Designing a nanobody against toxin ParE1

The target is toxin ParE1 from Planktotalea frisia: MSSFFVSDAASLRINEIYRCTRKTWGDPQARKYILGLFDLFDQLARRERPWRVIPAEFGVQGYFTQYEKHFLFWRKRKDGGISILSILAQNMDVANHLSSDAK

The starting nanobody, numbered sequentially along its chain: QVQLQESGGGLVQAGGSLRLSCAVSGISFSDYGSYWYRQAPGKQRELVAIITRRGGTFYADSAKGRFTISRDNTKNTVYLQMDNLKPEDTAVYYCNARYKDDEYWGQGTQVTVSS

Structure prediction before any mutation:
């Protein structure tokens, strides 16, 4: 099964991104941003988009992919799908936040 | 040409359940992601749940654990099962279908949860 699962930490990040984008740019832009993000989740679950390995210095095993102004962090699942670990803005302290979200 | 018709709304007591349906015609629904939104009087429209074209799901915090989104592509229909309903769930519920820049909305169905 080539599907995705969103961790609790990633779910909170997605809700925050939706609220912040809606406040700053309006509801149509927030819908577009979130829908594109979930479309990317489907594409990664099917291995249809490129990805990179999380640098070892962050202490978290997995992969990352850029989506607009955010980095998406994820792992492969044994069932062939993916788990979404976190989604962090590119200007955030990734090492600190990613370690917390991944556990 | 493209039509989304919600049904299954109504009045229900707190703690009860409802199942909303959204029948989609005029497009090949299997290519579209689908969403449930709601809008309570005096509030902004808010996301409730997402189901991607491949069946991945996501729930807003207010819906997680109580609501279940599902789809039946053979019937071109998306569902929202709402359990343990609360008065704050009272709203007009809208379904939506989207693929790239194509986005379609239903007319909405009223859900009223009495205390």
């Amino acid at each position: 099964m080539s599907s995705f699962f969103v961790s609790d930490a990633a779910s909170l990040r997605i809700n925050e991104i939706y609220r912040c984008t809606r406040k700053t740019w309006g509801d149509p832009q927030a819908r577009k941003y979130i829908l594109g993000l979930f479309d990317l989740f489907d594409q990664l679950a099917r291995r249809e988009r490129p990805w990179r390995v999380i640098p070892a210095e962050f202490g978290v095993q997995g992969y990352f992919t850029q989506y607009e102004k955010h980095f998406l962090f994820w792992r492969k699942r044994k069932d062939g799908g993916i788990s979404i670990l976190s989604i962090l803005a590119q200007n955030m302290d990734v090492a600190n936040h990613l370690s917390s979200d991944a556990k | 040409q493209v039509q989304l018709q919600e049904s299954g709304g109504g009045l229900v007591q707190a703690g009860g359940s409802l199942r909303l349906s959204c029948a989609v015609s005029g497009i090949s629904f299997s290519d579209y992601g689908s969403y449930w939104y709601r809008q309570a009087p005096g509030k902004q429209r808010e996301l409730v749940a997402i189901i991607t074209r491949r069946g991945g799901t996501f729930y807003a915090d207010s819906a997680k654990g109580r609501f279940t989104i599902s789809r039946d592509n053979t019937k071109n229909t998306v569902y929202l099962q709402m359990d343990n309903l609360k008065p704050e769930d009272t709203a007009v519920y809208y379904c939506n279908a989207r693929y790239k820049d194509d986005e379609y909305w239903g007319q909405g169905t009223q859900v009223t949860v009495s205390s």

Nothing here was tested at the bench, so every structure and every effect on binding is a model's prediction.

What does the trial Y35N+T52I+R98G do to the starting design, our initial baseline? The binder's Y35 in CDR1 rests on target L35, R98 in CDR3 lies against target K32 and L35, and T52 in CDR2 contacts target F4 and F38 while hydrogen bonding to D42. The variant scores far below the baseline, with no reliable bound structure. Less cover for target L35 and a lost hydroxyl beside D42 could both contribute.

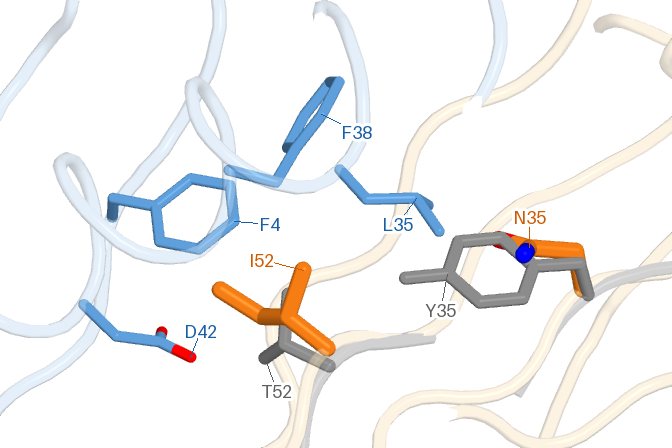
T52I and Y35N overlaid on the baseline pose near target F4, L35, F38 and D42, with old side chains gray, new ones orange and target residues blue. Dashes in these pictures mark polar contacts in a single prediction; only those that persist from model to model count as bonds in the text.

How about Y35R+F58G+R98K? Besides the two binder residues on target L35, this changes F58 in CDR2, whose ring meets target S11, I14 and F38. The result is expected to be a much weaker binder, and the model cannot place it confidently. Glycine offers nothing to fill the ring's space, a plausible cost, though the three substitutions cannot be separated.

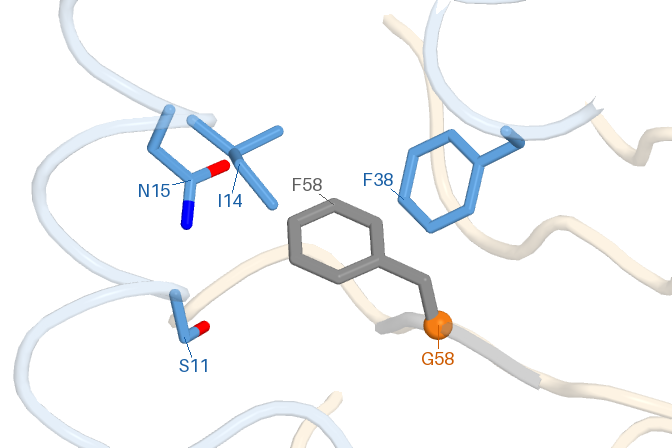
F58G overlaid on the baseline pose, with target S11, I14, N15 and F38.

What follows from I50D+R98A? The binder's I50 in CDR2 sits against target F38, and R98 against target K32 and L35. This pair falls far below the baseline, and its pose is uncertain. Burying a carboxylate against a phenyl ring would cost it its water without providing a partner, and alanine has little of arginine's reach.

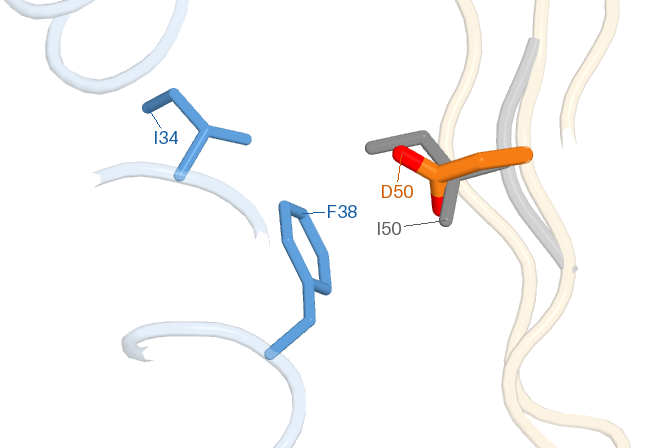
I50D overlaid on the baseline pose beside target I34 and F38.

Consider R54G+G56V in CDR2: which way does it go? The binder's R54 contacts target D42 and the like-charged R46, while G56 only grazes target F4. The variant is expected to be a weaker binder, and no dependable pose emerges. Any relief of charge repulsion may be outweighed by a looser turn at 54 or a crowded one at 56.

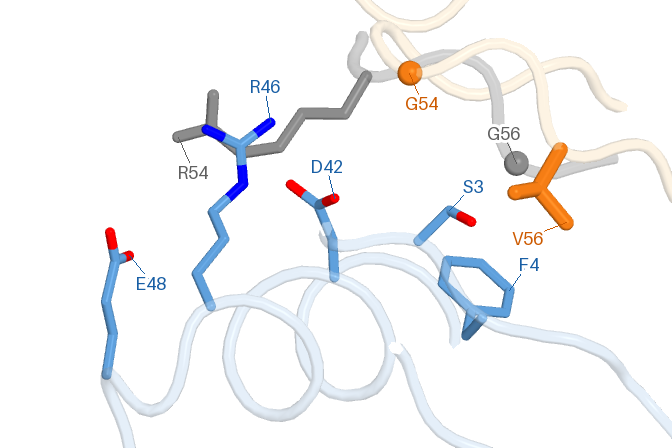
R54G and G56V near target S3, F4, D42 and R46.

And T52K+Y59R? The binder's T52 lies by target F4 and F38 and hydrogen bonds to D42, while Y59, also in CDR2, skims target S11 and N15. This trial scores above the baseline and replaces it. K52 keeps the aromatic neighbors and forms salt bridges with target D39 and D42, while R59 stays peripheral. Backbone hydrogen bonds appear from binder Q44, L47 and G56 to target R22, Y18 and S3 respectively, although binder K64 loses its salt bridge to target D8. Lysine's charge suits the acidic patch and may explain the gain, but it was not tried alone.

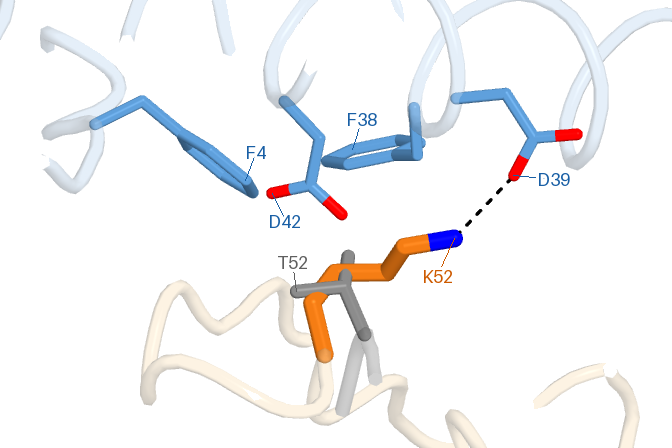
T52K among target F4, F38, D39 and D42.

With that pair in place, what does I50Q+K52S do? Both binder residues touch target F38, and K52 also pairs with target D39 and D42. A much weaker binder is expected, with no trustworthy placement. Serine cannot form those salt bridges, and glutamine brings a polar amide to a hydrophobic contact; either could matter.

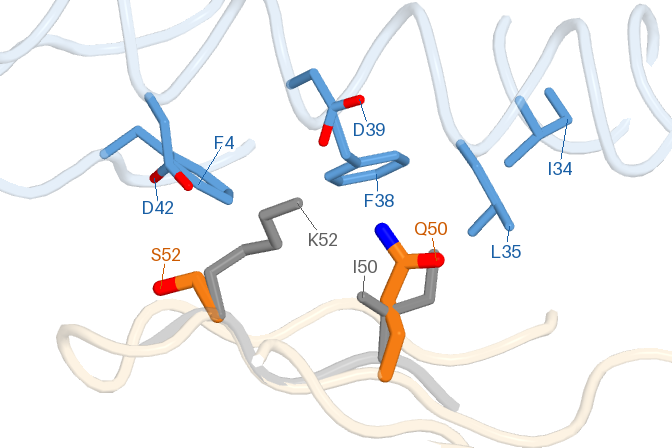
K52S and I50Q overlaid on the baseline pose near target F4, L35, F38, D39 and D42.

Where does F58I+R98V land? The binder's F58 now contacts target I14, N15 and F38, and R98 rests on target L35 while pairing with D39. It lands far below the baseline, without a settled pose. Both replacements are hydrophobic, but isoleucine lacks the broad, flat face of a ring, and valine has no charge to offer target D39.

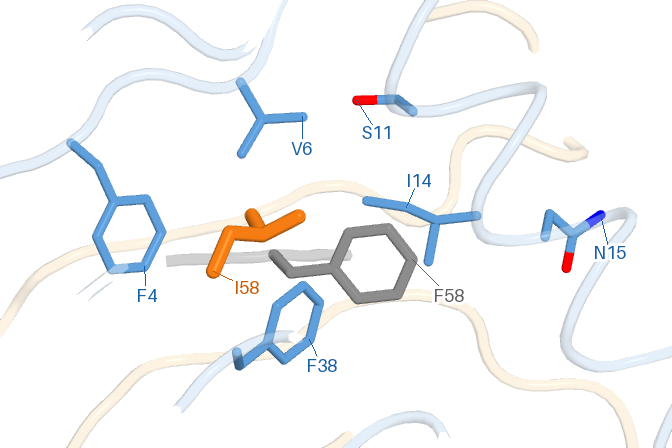
F58I with target F4, V6, S11, I14, N15 and F38.

What if the same valine comes in K52V+R98V? The binder's K52 pairs with target D39 and D42, and R98 with D39. This also scores far below the baseline. V52 still touches target F38 and D42 but leaves F4, and V98 keeps L35. Both lose their salt bridges, and although binder R53 picks up target D39, the backbone bonds to target R22 and Y18 disappear. Removing both charges together may shift how the nanobody sits.

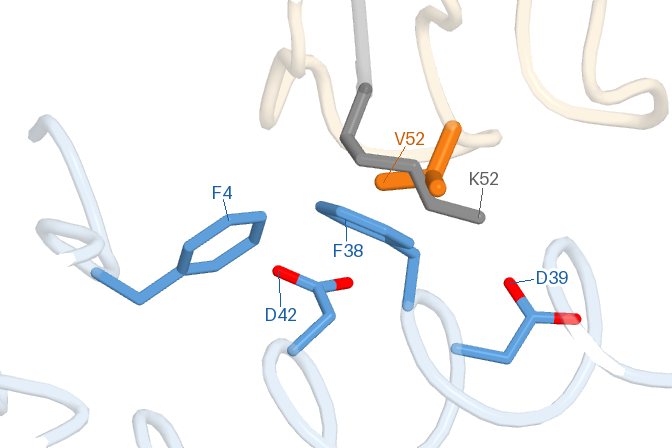
K52V beside target F4, F38, D39 and D42.

How does R54L+G56R fare? The binder's R54 lies against target M1 and the like-charged R46, and the backbone of G56 hydrogen bonds to target S3. It is expected to bind much more weakly, and its position is unresolved. A long side chain replacing glycine could keep the loop from approaching the target's N-terminal segment, though leucine may share the blame.

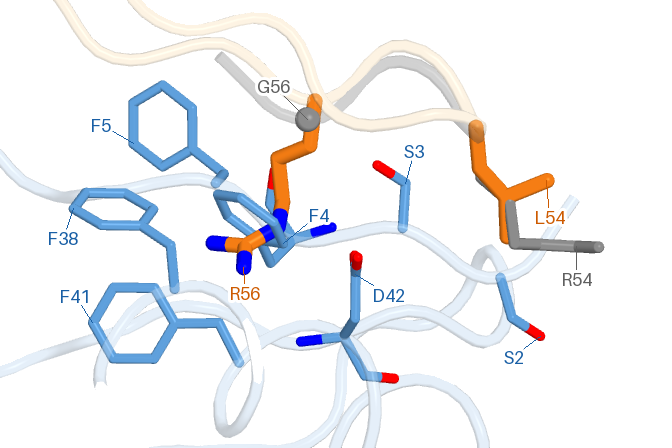
R54L and G56R overlaid on the baseline pose near target S2, S3, F4, F38 and D42.

What should we make of F29S+R54S+F58N? The binder's F29 in CDR1 has no lasting target contact, R54 meets target M1 and R46, and F58 covers target I14, N15 and F38. The combination scores far below the baseline and yields no convincing complex. Trading the ring at 58 for a small polar amide is a likely cause, since it would uncover hydrophobic surface.

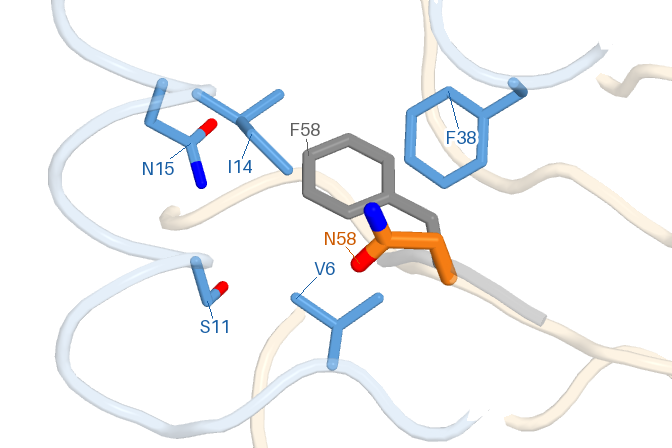
F58N overlaid on the baseline pose near target V6, S11, I14, N15 and F38.

Now pair that serine at 54 differently: what does K52A+R54S give? The binder's K52 contacts target F4 and F38 and makes its salt bridges to D39 and D42, while R54 sits by target M1 and R46. This trial is expected to be a much stronger binder and becomes the baseline. A52 touches only target F4. S54 keeps M1, hydrogen bonds to target S3 and D42, and removes a positive charge from beside R46. The salt bridges at 52 are therefore dispensable in this setting. Perhaps two small residues let the loop nestle closer, with serine taking over at target D42.

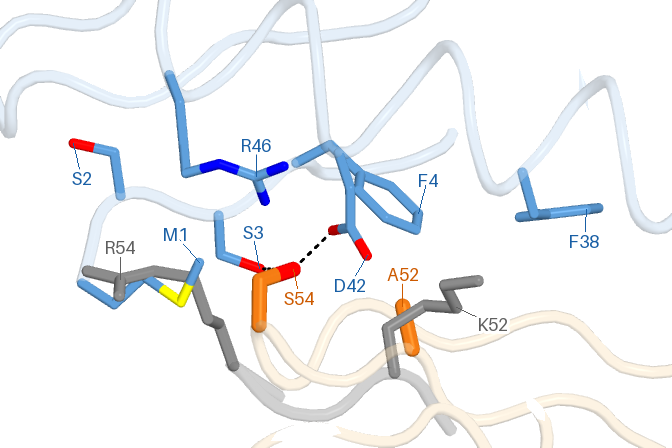
R54S and K52A with target M1, S3, F4, F38, D42 and R46.

From there, what comes of I50S+R59H? The binder's I50 now touches target L35 as well as F38, and the backbone of R59 hydrogen bonds to target N15. The variant scores below the baseline. S50 retains F38 but loses L35, and H59 only brushes target S11 and N15. Thinner hydrophobic contact and the missing backbone bond seem to outweigh a restored salt bridge between binder K64 and target D8.

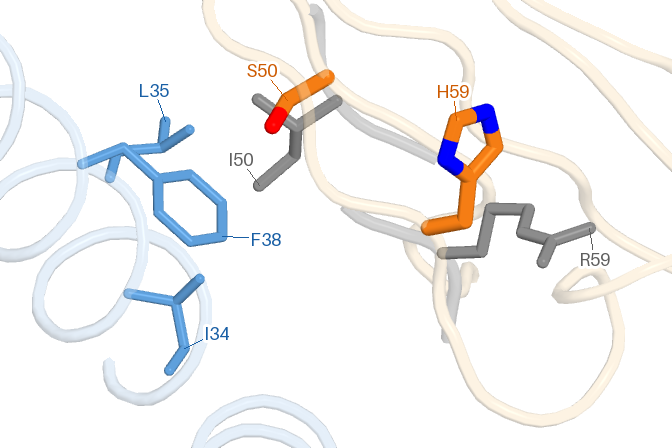
I50S and R59H, shown with target I34, L35 and F38.

What about T57I+R59Y, which returns tyrosine to 59? The binder's T57 in CDR2 makes only glancing contact with target F4 and V6, and R59 has its backbone bond to target N15. A stronger binder is expected, and both substitutions are carried forward. I57 stays marginal, Y59 keeps the bond, and binder R53 gains a backbone hydrogen bond to target D42. The substituted residues' own contacts do not explain the gain, which may come from loop shape.

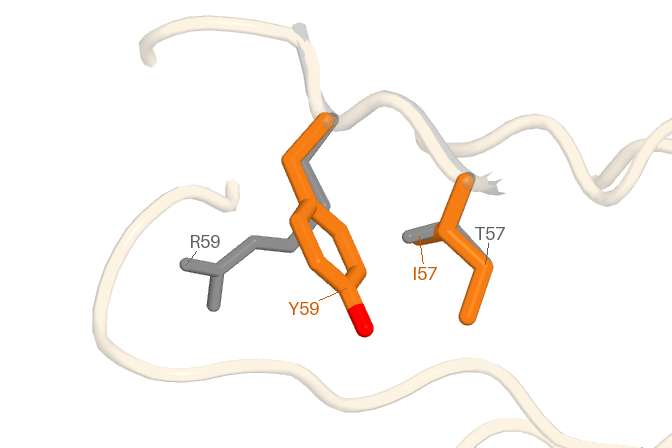
R59Y and T57I, with no target residue close enough to be drawn.

How does the design respond to S54Y+G56D+R98Y? The binder's S54 hydrogen bonds to target S3 and D42, G56 bonds to S3 through its backbone, and R98 contacts target L35 and D39. It drops far below the baseline, with no reliable pose. Larger residues at 54 and 56 probably crowd the turn, and tyrosine at 98 cannot form a salt bridge.

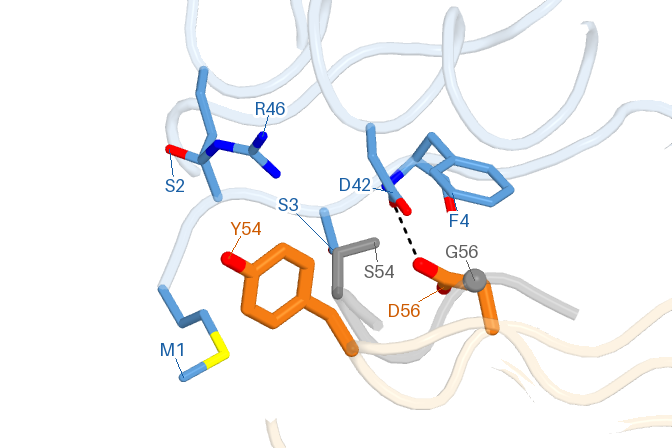
S54Y and G56D near target M1, S3, F4, D42 and R46.

What would I50F+R98P do? The binder's I50 leans on target F38, and R98 on target L35, with its charge paired to D39. The variant is expected to be a far weaker binder, and the model does not settle on a complex. Phenylalanine may be too bulky for isoleucine's place, while proline removes a backbone hydrogen bond donor and could distort the base of CDR3.

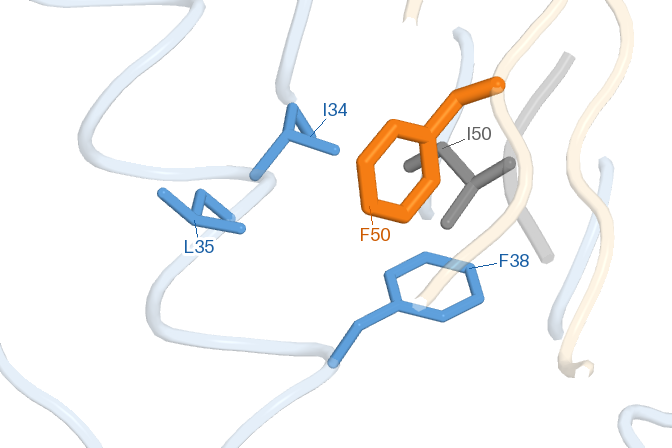
I50F beside target I34, L35 and F38.

And S28T+F29S, in CDR1? Neither binder residue has a steady contact with the target. The variant scores about level with the baseline, which is kept. The new residues make no steady contact either, suggesting that this stretch has little part in the interface.

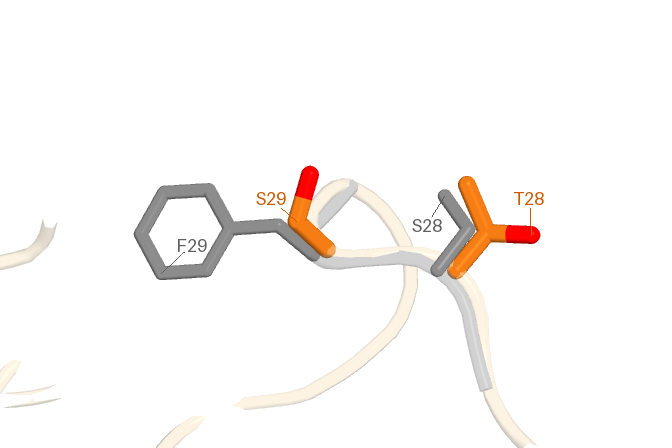
S28T and F29S, with no target residue near enough to be drawn.

What happens with F29S+S34I+R98K? The binder's F29 and S34, both in CDR1, have no regular target partner, while R98 touches target L35 and pairs with D39. This trial scores above the baseline and is adopted. S29 and I34 still make no steady target contact, and K98 loses the salt bridge and merely grazes L35. Elsewhere, binder Y35 and L47 gain contact with target I34, and binder Q44 with target R22, while binder F58 loses target N15 and binder K64 a hydrogen bond to target S11. Since F29S changed little alongside S28T, the other two substitutions are likelier causes, perhaps by reseating neighboring side chains.

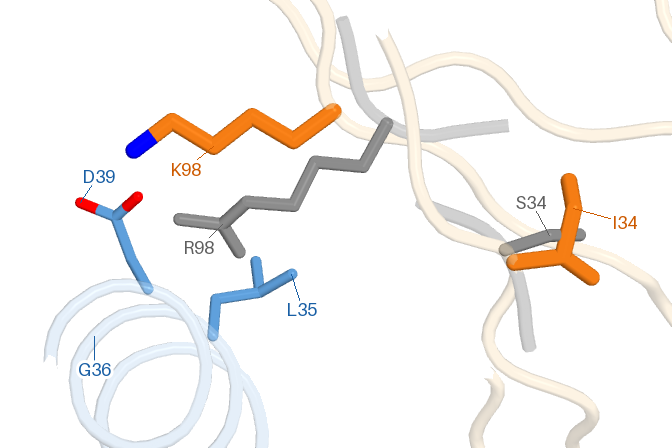
R98K and S34I near target L35, G36 and D39.

That design is the best overall. It differs from the start by F29S+S34I+T52A+R54S+T57I+R98K and is expected to be a much stronger binder, with a confidently predicted interface.

Its sequence is: QVQLQESGGGLVQAGGSLRLSCAVSGISSSDYGIYWYRQAPGKQRELVAIIARSGGIFYADSAKGRFTISRDNTKNTVYLQMDNLKPEDTAVYYCNAKYKDDEYWGQGTQVTVSS

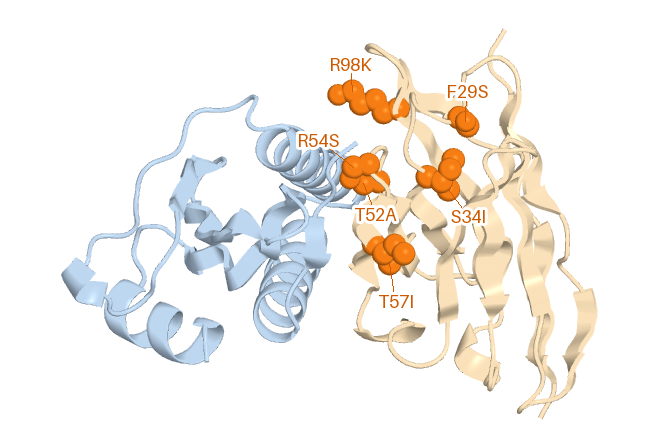
The final complex, with the target pale blue, the binder pale orange and side chains that differ from the start as orange spheres.

So what does ParE1 want from a binder? The predictions favor hydrophobic cover for target I14, I34, L35 and F38, supplied by the binder's Y35, L47, a medium-sized aliphatic I50 and an aromatic F58. They also favor a compact CDR2 turn, with alanine at 52 against target F4, serine at 54 bonding to target S3 and D42, and glycine at 56. Around these, the modelled interface uses binder Y37, E103 and W105 at target R31, Q44 and R45 at target R22 and D27, Y59 and D61 at target N15, and salt bridges from binder D61 to target R19 and binder K64 to target D8. At 98 the favored designs keep a long basic side chain, though its salt bridge is not required.

The predictions argue against polar or oversized residues at 50, losing the ring at 58, shortening or neutralizing 98, and adding bulk at 54 and 56 once the turn is compact. Because every trial combined substitutions, these preferences are inferences from patterns rather than verdicts on single residues.